User: A valine on one strand of the target lies in this binding site, with a helical glutamate nearby. The target is an ATPase from Actinomycetota, possibly just one domain of it.

Target sequence: MSTQETQDLTVRKSVVVDCSPEHAFDVFTERLETWWPFESHSPGDGLPVSATFEPRVGGRVYQTMAGGEEHEWATVLVWEPPARFVIDWHVNPTSPSTEVEVRFLPDGEGTRVELEHRGWERYGDEGADRHASYNSGWDIVLKPFIAAASR

Starting minibinder: LDEELRESGRELRELFADGIRRLSPDDAAIAARKGRIIRDYLREKLASGEKSKAEVVESLRRLAAHFKKVFARLQ

Co-folded model of the target and the binder:
Amino acid sequence: MSTQETQDLTVRKSVVVDCSPEHAFDVFTERLETWWPFESHSPGDGLPVSATFEPRVGGRVYQTMAGGEEHEWATVLVWEPPARFVIDWHVNPTSPSTEVEVRFLPDGEGTRVELEHRGWERYGDEGADRHASYNSGWDIVLKPFIAAASR
Amino acid sequence: LDEELRESGRELRELFADGIRRLSPDDAAIAARKGRIIRDYLREKLASGEKSKAEVVESLRRLAAHFKKVFARLQ
């Protein structure tokens, strides 16, 4: 008998950026649409052209498509600038939601940005695959964030 | 409807031109790329018949409302 509940299904990332916590927080949130990697999407209606992070508890995090439609990613649960935020990630509204917490910690003259994306065990048998997919996905996302925060 | 299409298209183009002029060089480059993506997308959908003129006007109006907020936040 194998128990997957003993395996940690939390995505954890830690990166260092060459800016203050206040700037890193602002880049991650207020300036989200300037750096989010809107790479190629499946053919069909709507290409993403923007993302918006509303700066308050109960706010939305959402993308805007080339046709003008909005697709919501998350709802803000915790808003503690410049130190951290927590969002309820529900990009697929028929699936269980997960949580993303991002912390911005002073690290010398720079900032250590620590990200946790947790709750994949709610997906049952699919949890490991979803965790692996998001683990790779956050690596892709965090590269342009580091570049944007260092400008 | 043809006049409405031209007017809403002009409004969005002018919004982007103004935003690009006021933003940092890096933000302006991003905005310019998005403007081209939007233009090419809507031209393609109109030409193929996947969207009617009325639907494209609605898309343009939604995008203008959205990017007014985006450019205000980035300045």

How do the two meet?

Reply: Every structure and binding effect here comes from computation rather than measurement. The binder uses its second and third helices. Its K34, I38 and F67 gather around the valine, target V49, and K34 also pairs with the glutamate, target E33. On one side, binder D27, I30 and L74 meet the target helix bearing R31 and T34. On the other, binder Y41, S59, R62 and L63 cover the target loop from A66 to G68. This starting sequence is the working design, against which each candidate is judged until one improves on it.

User: What does the binder make of I30V+I38V?

Reply: Predicted binding is weaker. These second-helix isoleucines rest on target T34 and V49, respectively, and the candidate has no reliable placement. Valine is a carbon shorter, which may loosen either contact.

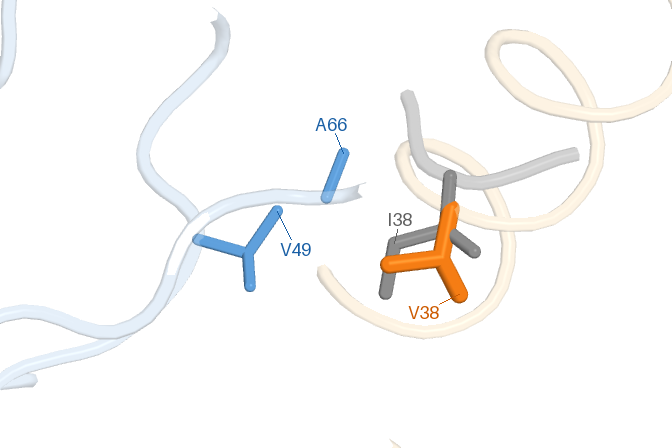
Binder I38V near target V49 and A66, with the old side chain gray, the new one orange and target residues blue. Dashes in these pictures mark polar contacts in a single prediction; a bond that most other predictions lack is treated as absent in the text.

User: And K34Q+V70K?

Reply: Computed binding is about level, so the working design stays. Binder Q34 keeps its contacts with target V49, but trades the salt bridge and backbone bond to target E33 for a hydrogen bond. On the third helix, binder K70 forms a salt bridge to E33 where valine only touched it. Binder R73 gains a bridge to target E30, while other contacts lapse, including binder D26's bridge to target R151. Gains and losses may cancel.

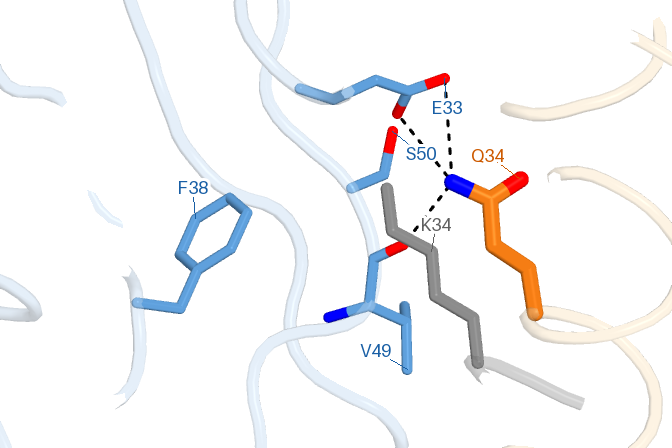
Binder K34Q among target E33, F38, V49 and S50.

User: How about Y41E+R62L+F67M?

Reply: Computed binding goes down. In the working design, Y41 lies against target G46, A66 and G67, R62 against target G68, and F67 against target V49 and S50. The new contacts are uncertain, but losing aromatic rings plausibly leaves these small residues poorly covered.

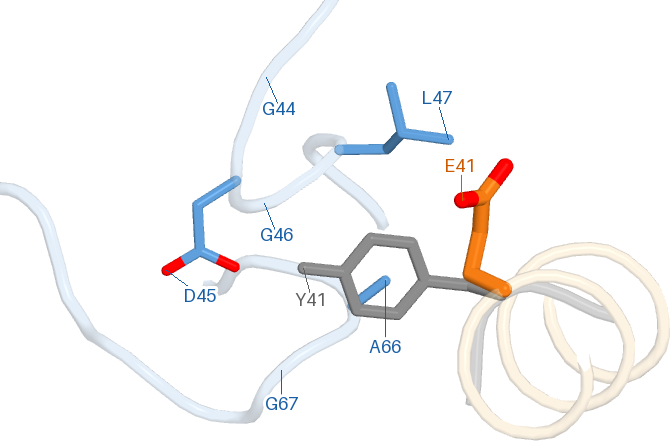
Binder Y41E, laid onto the working design's pose, near target G46, A66 and G67.

User: What happens with L63Q+R73Y?

Reply: The pair weakens predicted binding and leaves the pose in doubt. On the third helix, L63 sits against target G68, while R73 only grazes target E30. A polar glutamine may suit that glycine's surface less than leucine does, though the tyrosine could also be responsible.

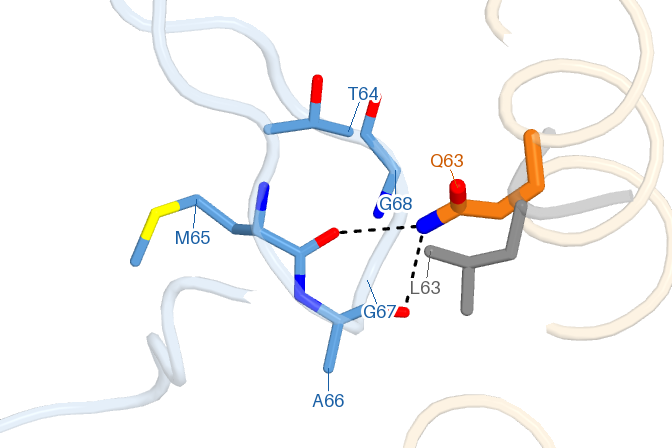
Binder L63Q beside target residues T64 to G68.

User: What about I38V+L42Y+F67L?

Reply: Binding is predicted to be weaker. Binder I38 and F67 both touch target V49 and both shrink, while L42, at the fringe of target A66, grows. No dependable arrangement emerges, so poorer packing around V49 is only an inference.

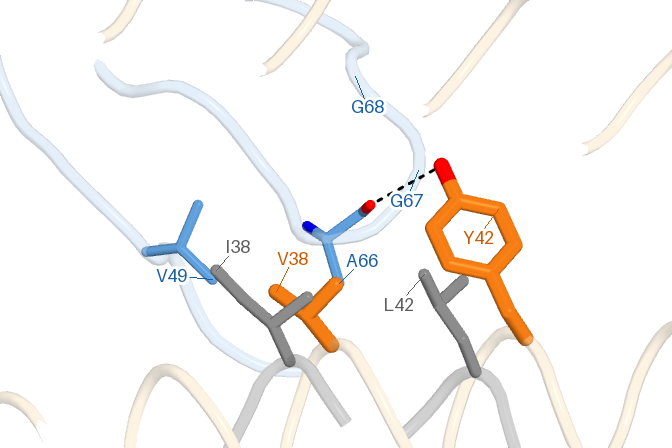
Binder I38V+L42Y with target V49, A66, G67 and G68.

User: How does D27Q+I30D fare?

Reply: It lowers computed binding, with no clear docking position. Binder D27 loses the charge that pairs with target R31, and the hydrophobic I30 on target T34 becomes a carboxylate, which is costly to shield from water. Either could matter.

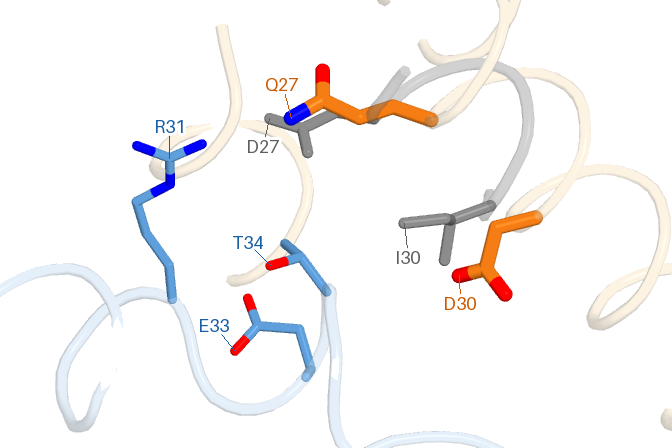
Binder D27Q+I30D facing target R31, E33 and T34.

User: And D26E+L63K?

Reply: Predicted binding comes out weaker. Binder D26 pairs with target R151, and glutamate keeps that charge, whereas lysine puts a charge where binder L63 covers target G68. The lysine looks harder to accommodate, but the modelled complex is too uncertain to confirm it.

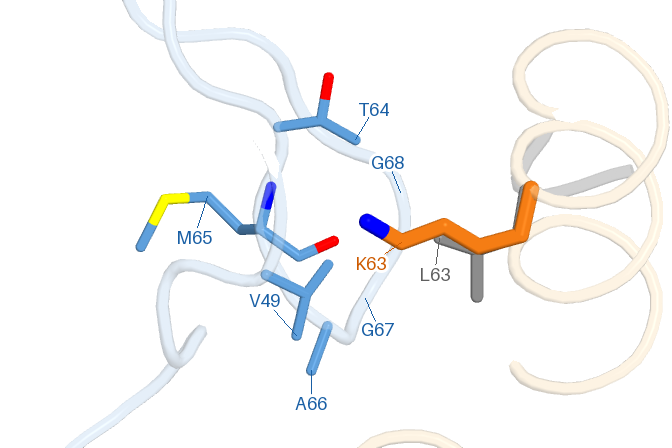
Binder L63K, overlaid on the working design's pose, near target V49 and T64 to G68.

User: What does F67I+L74I do?

Reply: Computed binding drops, and the new contacts cannot be assigned. Binder F67 covers target V49 and S50, and binder L74 meets target R31 and T34. Both positions stay hydrophobic, so size or shape may matter: isoleucine branches close to the backbone.

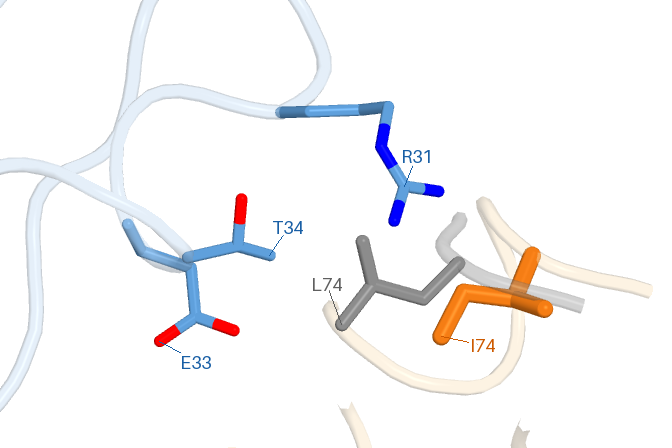
Binder L74I, set on the working design's pose, beside target R31, E33 and T34.

User: Suppose the candidate is I30D+I38L+F67V?

Reply: Its predicted binding is weaker. It puts a charge where the binder meets target T34 and reshapes the hydrophobic side chains on target V49. Without a trustworthy pose, none of these can be singled out.

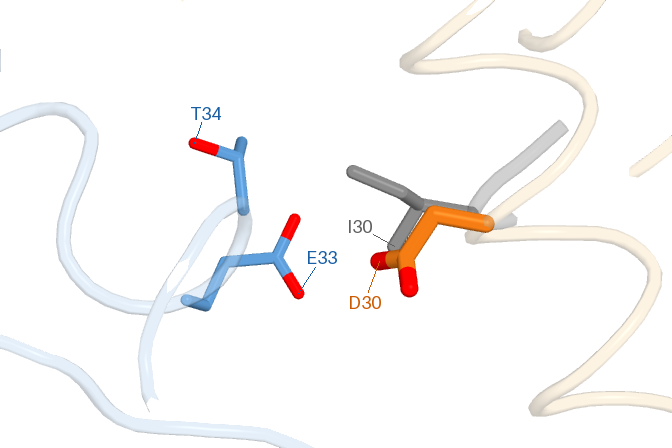
Binder I30D, laid onto the working design's pose, near target E33 and T34.

User: How about D27E+R62N+F67Y?

Reply: Computed binding falls. The original residues meet target R31, G68 and the V49 and S50 pair, respectively; where their replacements sit is unresolved. Tyrosine keeps the ring, but its hydroxyl may lack room or a partner, and the other replacements alter reach or charge.

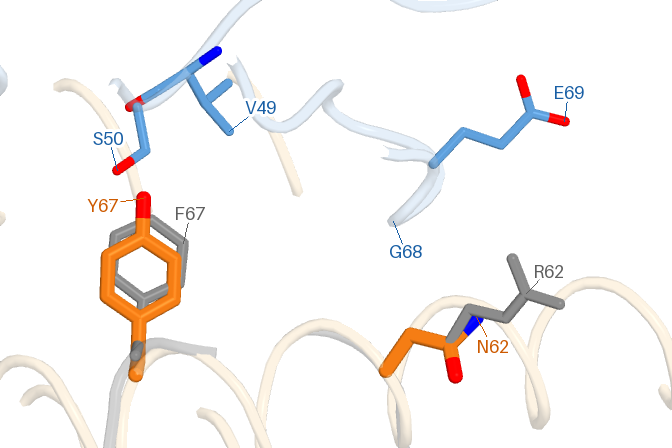
Binder F67Y+R62N, overlaid on the working design's pose, with target V49, S50, G68 and E69.

User: And H66K+L74K?

Reply: This gives weaker predicted binding and no settled pose. Binder H66 hydrogen-bonds to target S50 and leans on target T64, a fit that flexible lysine may not reproduce. Lysine at binder position 74 could also repel target R31.

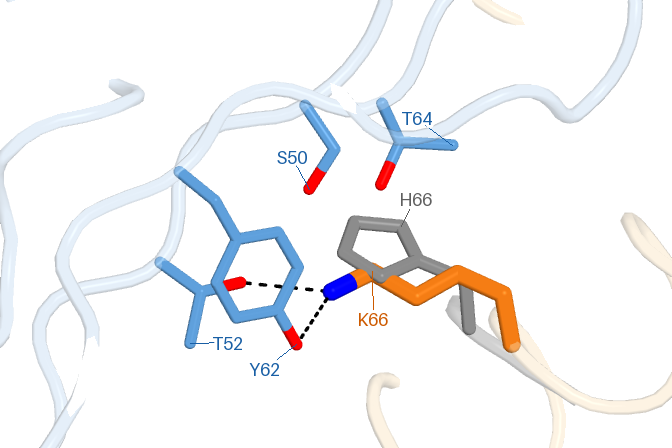
Binder H66K near target S50, T52, Y62 and T64.

User: What comes of K34Y+I38V?

Reply: Computed binding goes down, and the binder's placement is unclear. Binder K34 bridges to target E33 and hydrogen-bonds to the backbones of target E33 and V49, a combination tyrosine cannot supply. I38V may also thin the packing on V49.

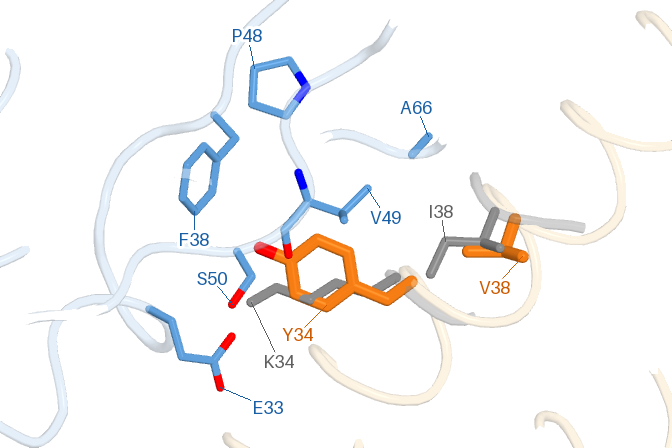
Binder K34Y+I38V, set on the working design's pose, around target E33, F38 and V49.

User: What about D26E+K45N?

Reply: Predicted binding is weaker here. Binder position 26 keeps the charge it uses for target R151, and binder K45 hardly reaches target G44. With no reliable new pose, the contacts do not explain this result.

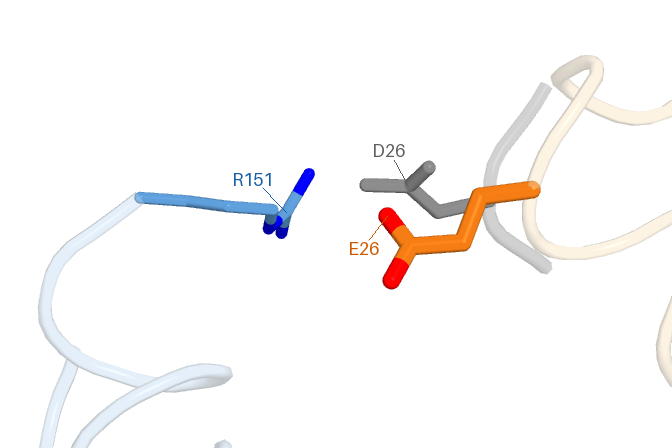
Binder D26E with target R151.

User: How does K34R+A47E fare?

Reply: Predicted binding is much stronger, and this becomes the working design. Like lysine, binder R34 bridges to target E33, bonds to the backbones of target E33 and V49, and lies against V49. It now also packs against E33, and its broad guanidinium group may span these partners better. Binder R73 settles against target E30, while binder R62 leaves target G68. Position 47, on the binder's second helix, has no lasting target contact before or after, so arginine is the likelier contributor, though neither replacement is tested alone.

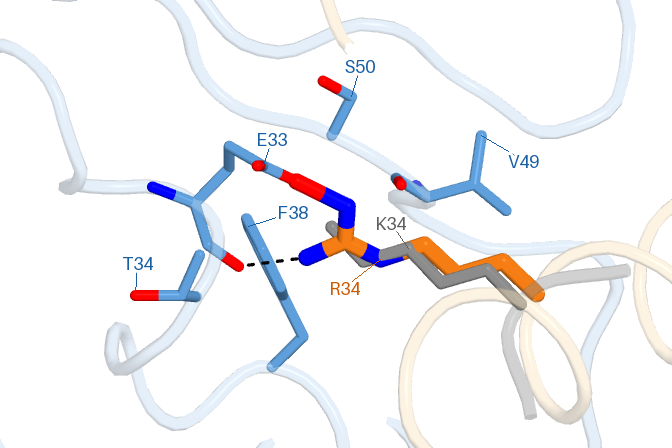
Binder K34R among target E33, T34, F38, V49 and S50.

User: From there, what does I38V+L42A+K51L do?

Reply: Computed binding goes down sharply, without a credible pose. In the working design, loop residue K51 forms a salt bridge with target E69, which leucine cannot make. The other replacements trim side chains near target V49, A66 and G67, possibly adding to the loss.

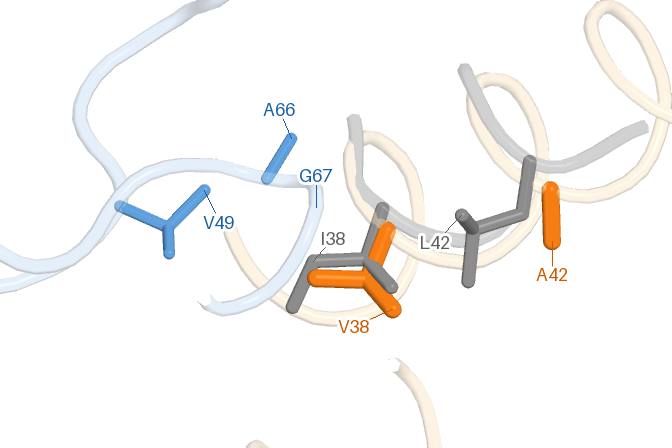
Binder I38V+L42A near target V49, A66 and G67.

User: And D26S+H66I+V70I?

Reply: Predicted binding is far weaker. Serine lacks binder D26's charge for target R151, and isoleucine cannot make binder H66's hydrogen bond to target S50. Binder V70 only skims target E33 and S50. The lost polar contacts are plausible causes, but the new geometry is uncertain.

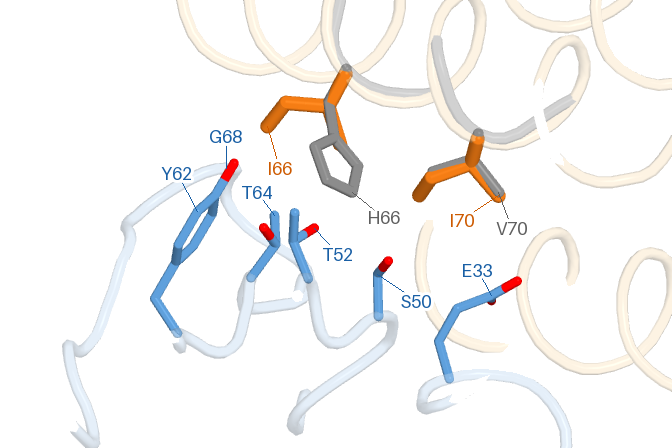
Binder H66I+V70I, laid onto the working design's pose, near target E33, S50 and T64.

User: What happens with L42M+L74A?

Reply: There is a large fall in computed binding, and no firm placement. Binder L42 just brushes target A66 and G67, whereas binder L74 rests on target R31 and T34. Alanine is probably too short to fill that space, although methionine may contribute.

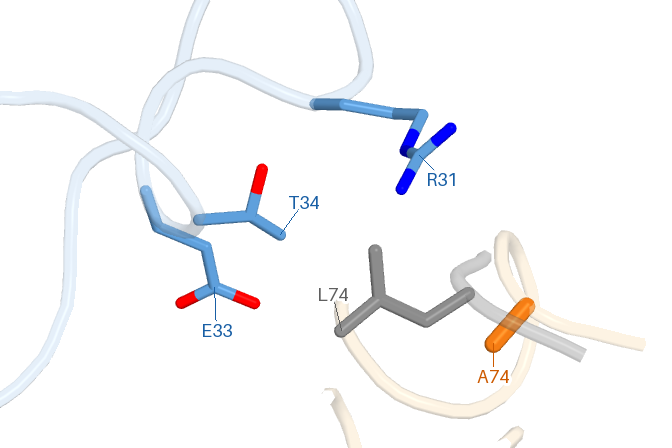
Binder L74A facing target R31, E33 and T34.

User: How about R34V+L74Q?

Reply: Binding is predicted to be much weaker. Valine has neither the reach nor the polar groups that binder R34 uses on target E33 and V49, and glutamine makes the position beside target R31 and T34 polar. Both may hurt, though the resulting contacts are undetermined.

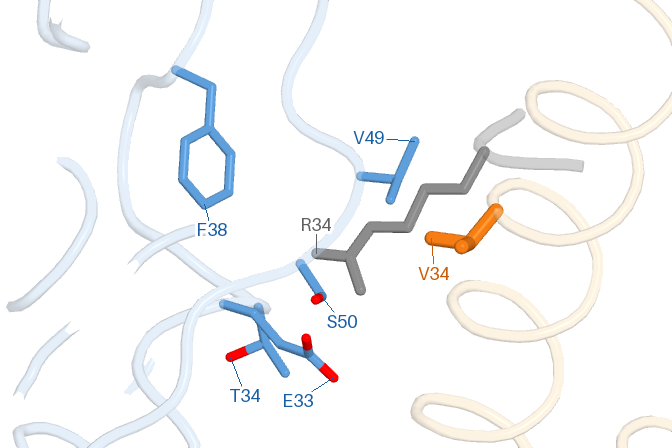
Binder R34V with target E33, T34, F38, V49 and S50.

User: And D18E+K51R+L60M?

Reply: Computed binding goes up greatly, making this the working design. Binder R51 keeps the salt bridge to target E69, perhaps with better geometry than lysine. Binder positions 18 and 60, on the first and third helices, have no persistent target contact in either form. The contacts alone do not explain so large a gain, and the credit belongs to the set.

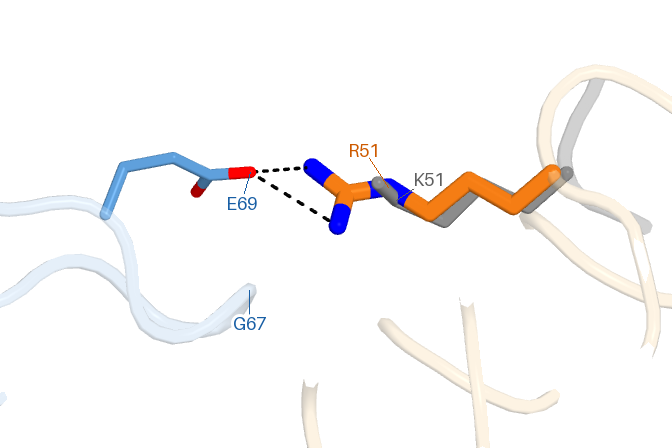
Binder K51R near target G67 and E69.

User: Which design is best overall, and what does this target want?

Reply: The best carries D18E+K34R+A47E+K51R+L60M, with a confidently modelled interface and much stronger predicted binding than the start.

Final sequence: LDEELRESGRELRELFAEGIRRLSPDDAAIAARRGRIIRDYLREKLESGERSKAEVVESMRRLAAHFKKVFARLQ

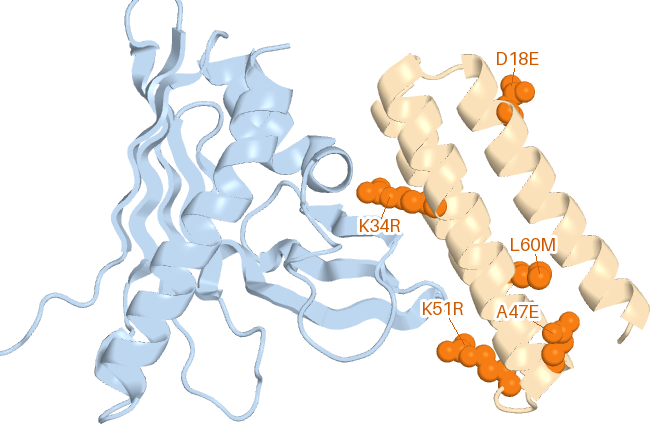
The whole final complex, with the target pale blue, the binder pale orange and side chains that differ from the start as orange spheres.

The predictions favor a long, positive side chain at binder position 34 that joins target E33 to the backbone of target V49, and another at binder position 51 for target E69. Both are arginine in the best design. Around target V49, they favor keeping the binder's hydrophobic I37, I38 and F67, with binder H66 hydrogen-bonding to target S50. Binder Y41, S59 and L63 cover the target's A66 to G68 loop. Along the target helix, the binder's hydrophobic I30 and L74 meet T34, its acidic D27 pairs with R31, and its R73 reaches E30.

The predictions disfavor candidates that shrink or reshape the packing around target V49, put charged or polar groups at binder positions 30, 63 or 74, or place valine or tyrosine at binder position 34. Because every candidate combines replacements, these preferences for individual positions remain inferences.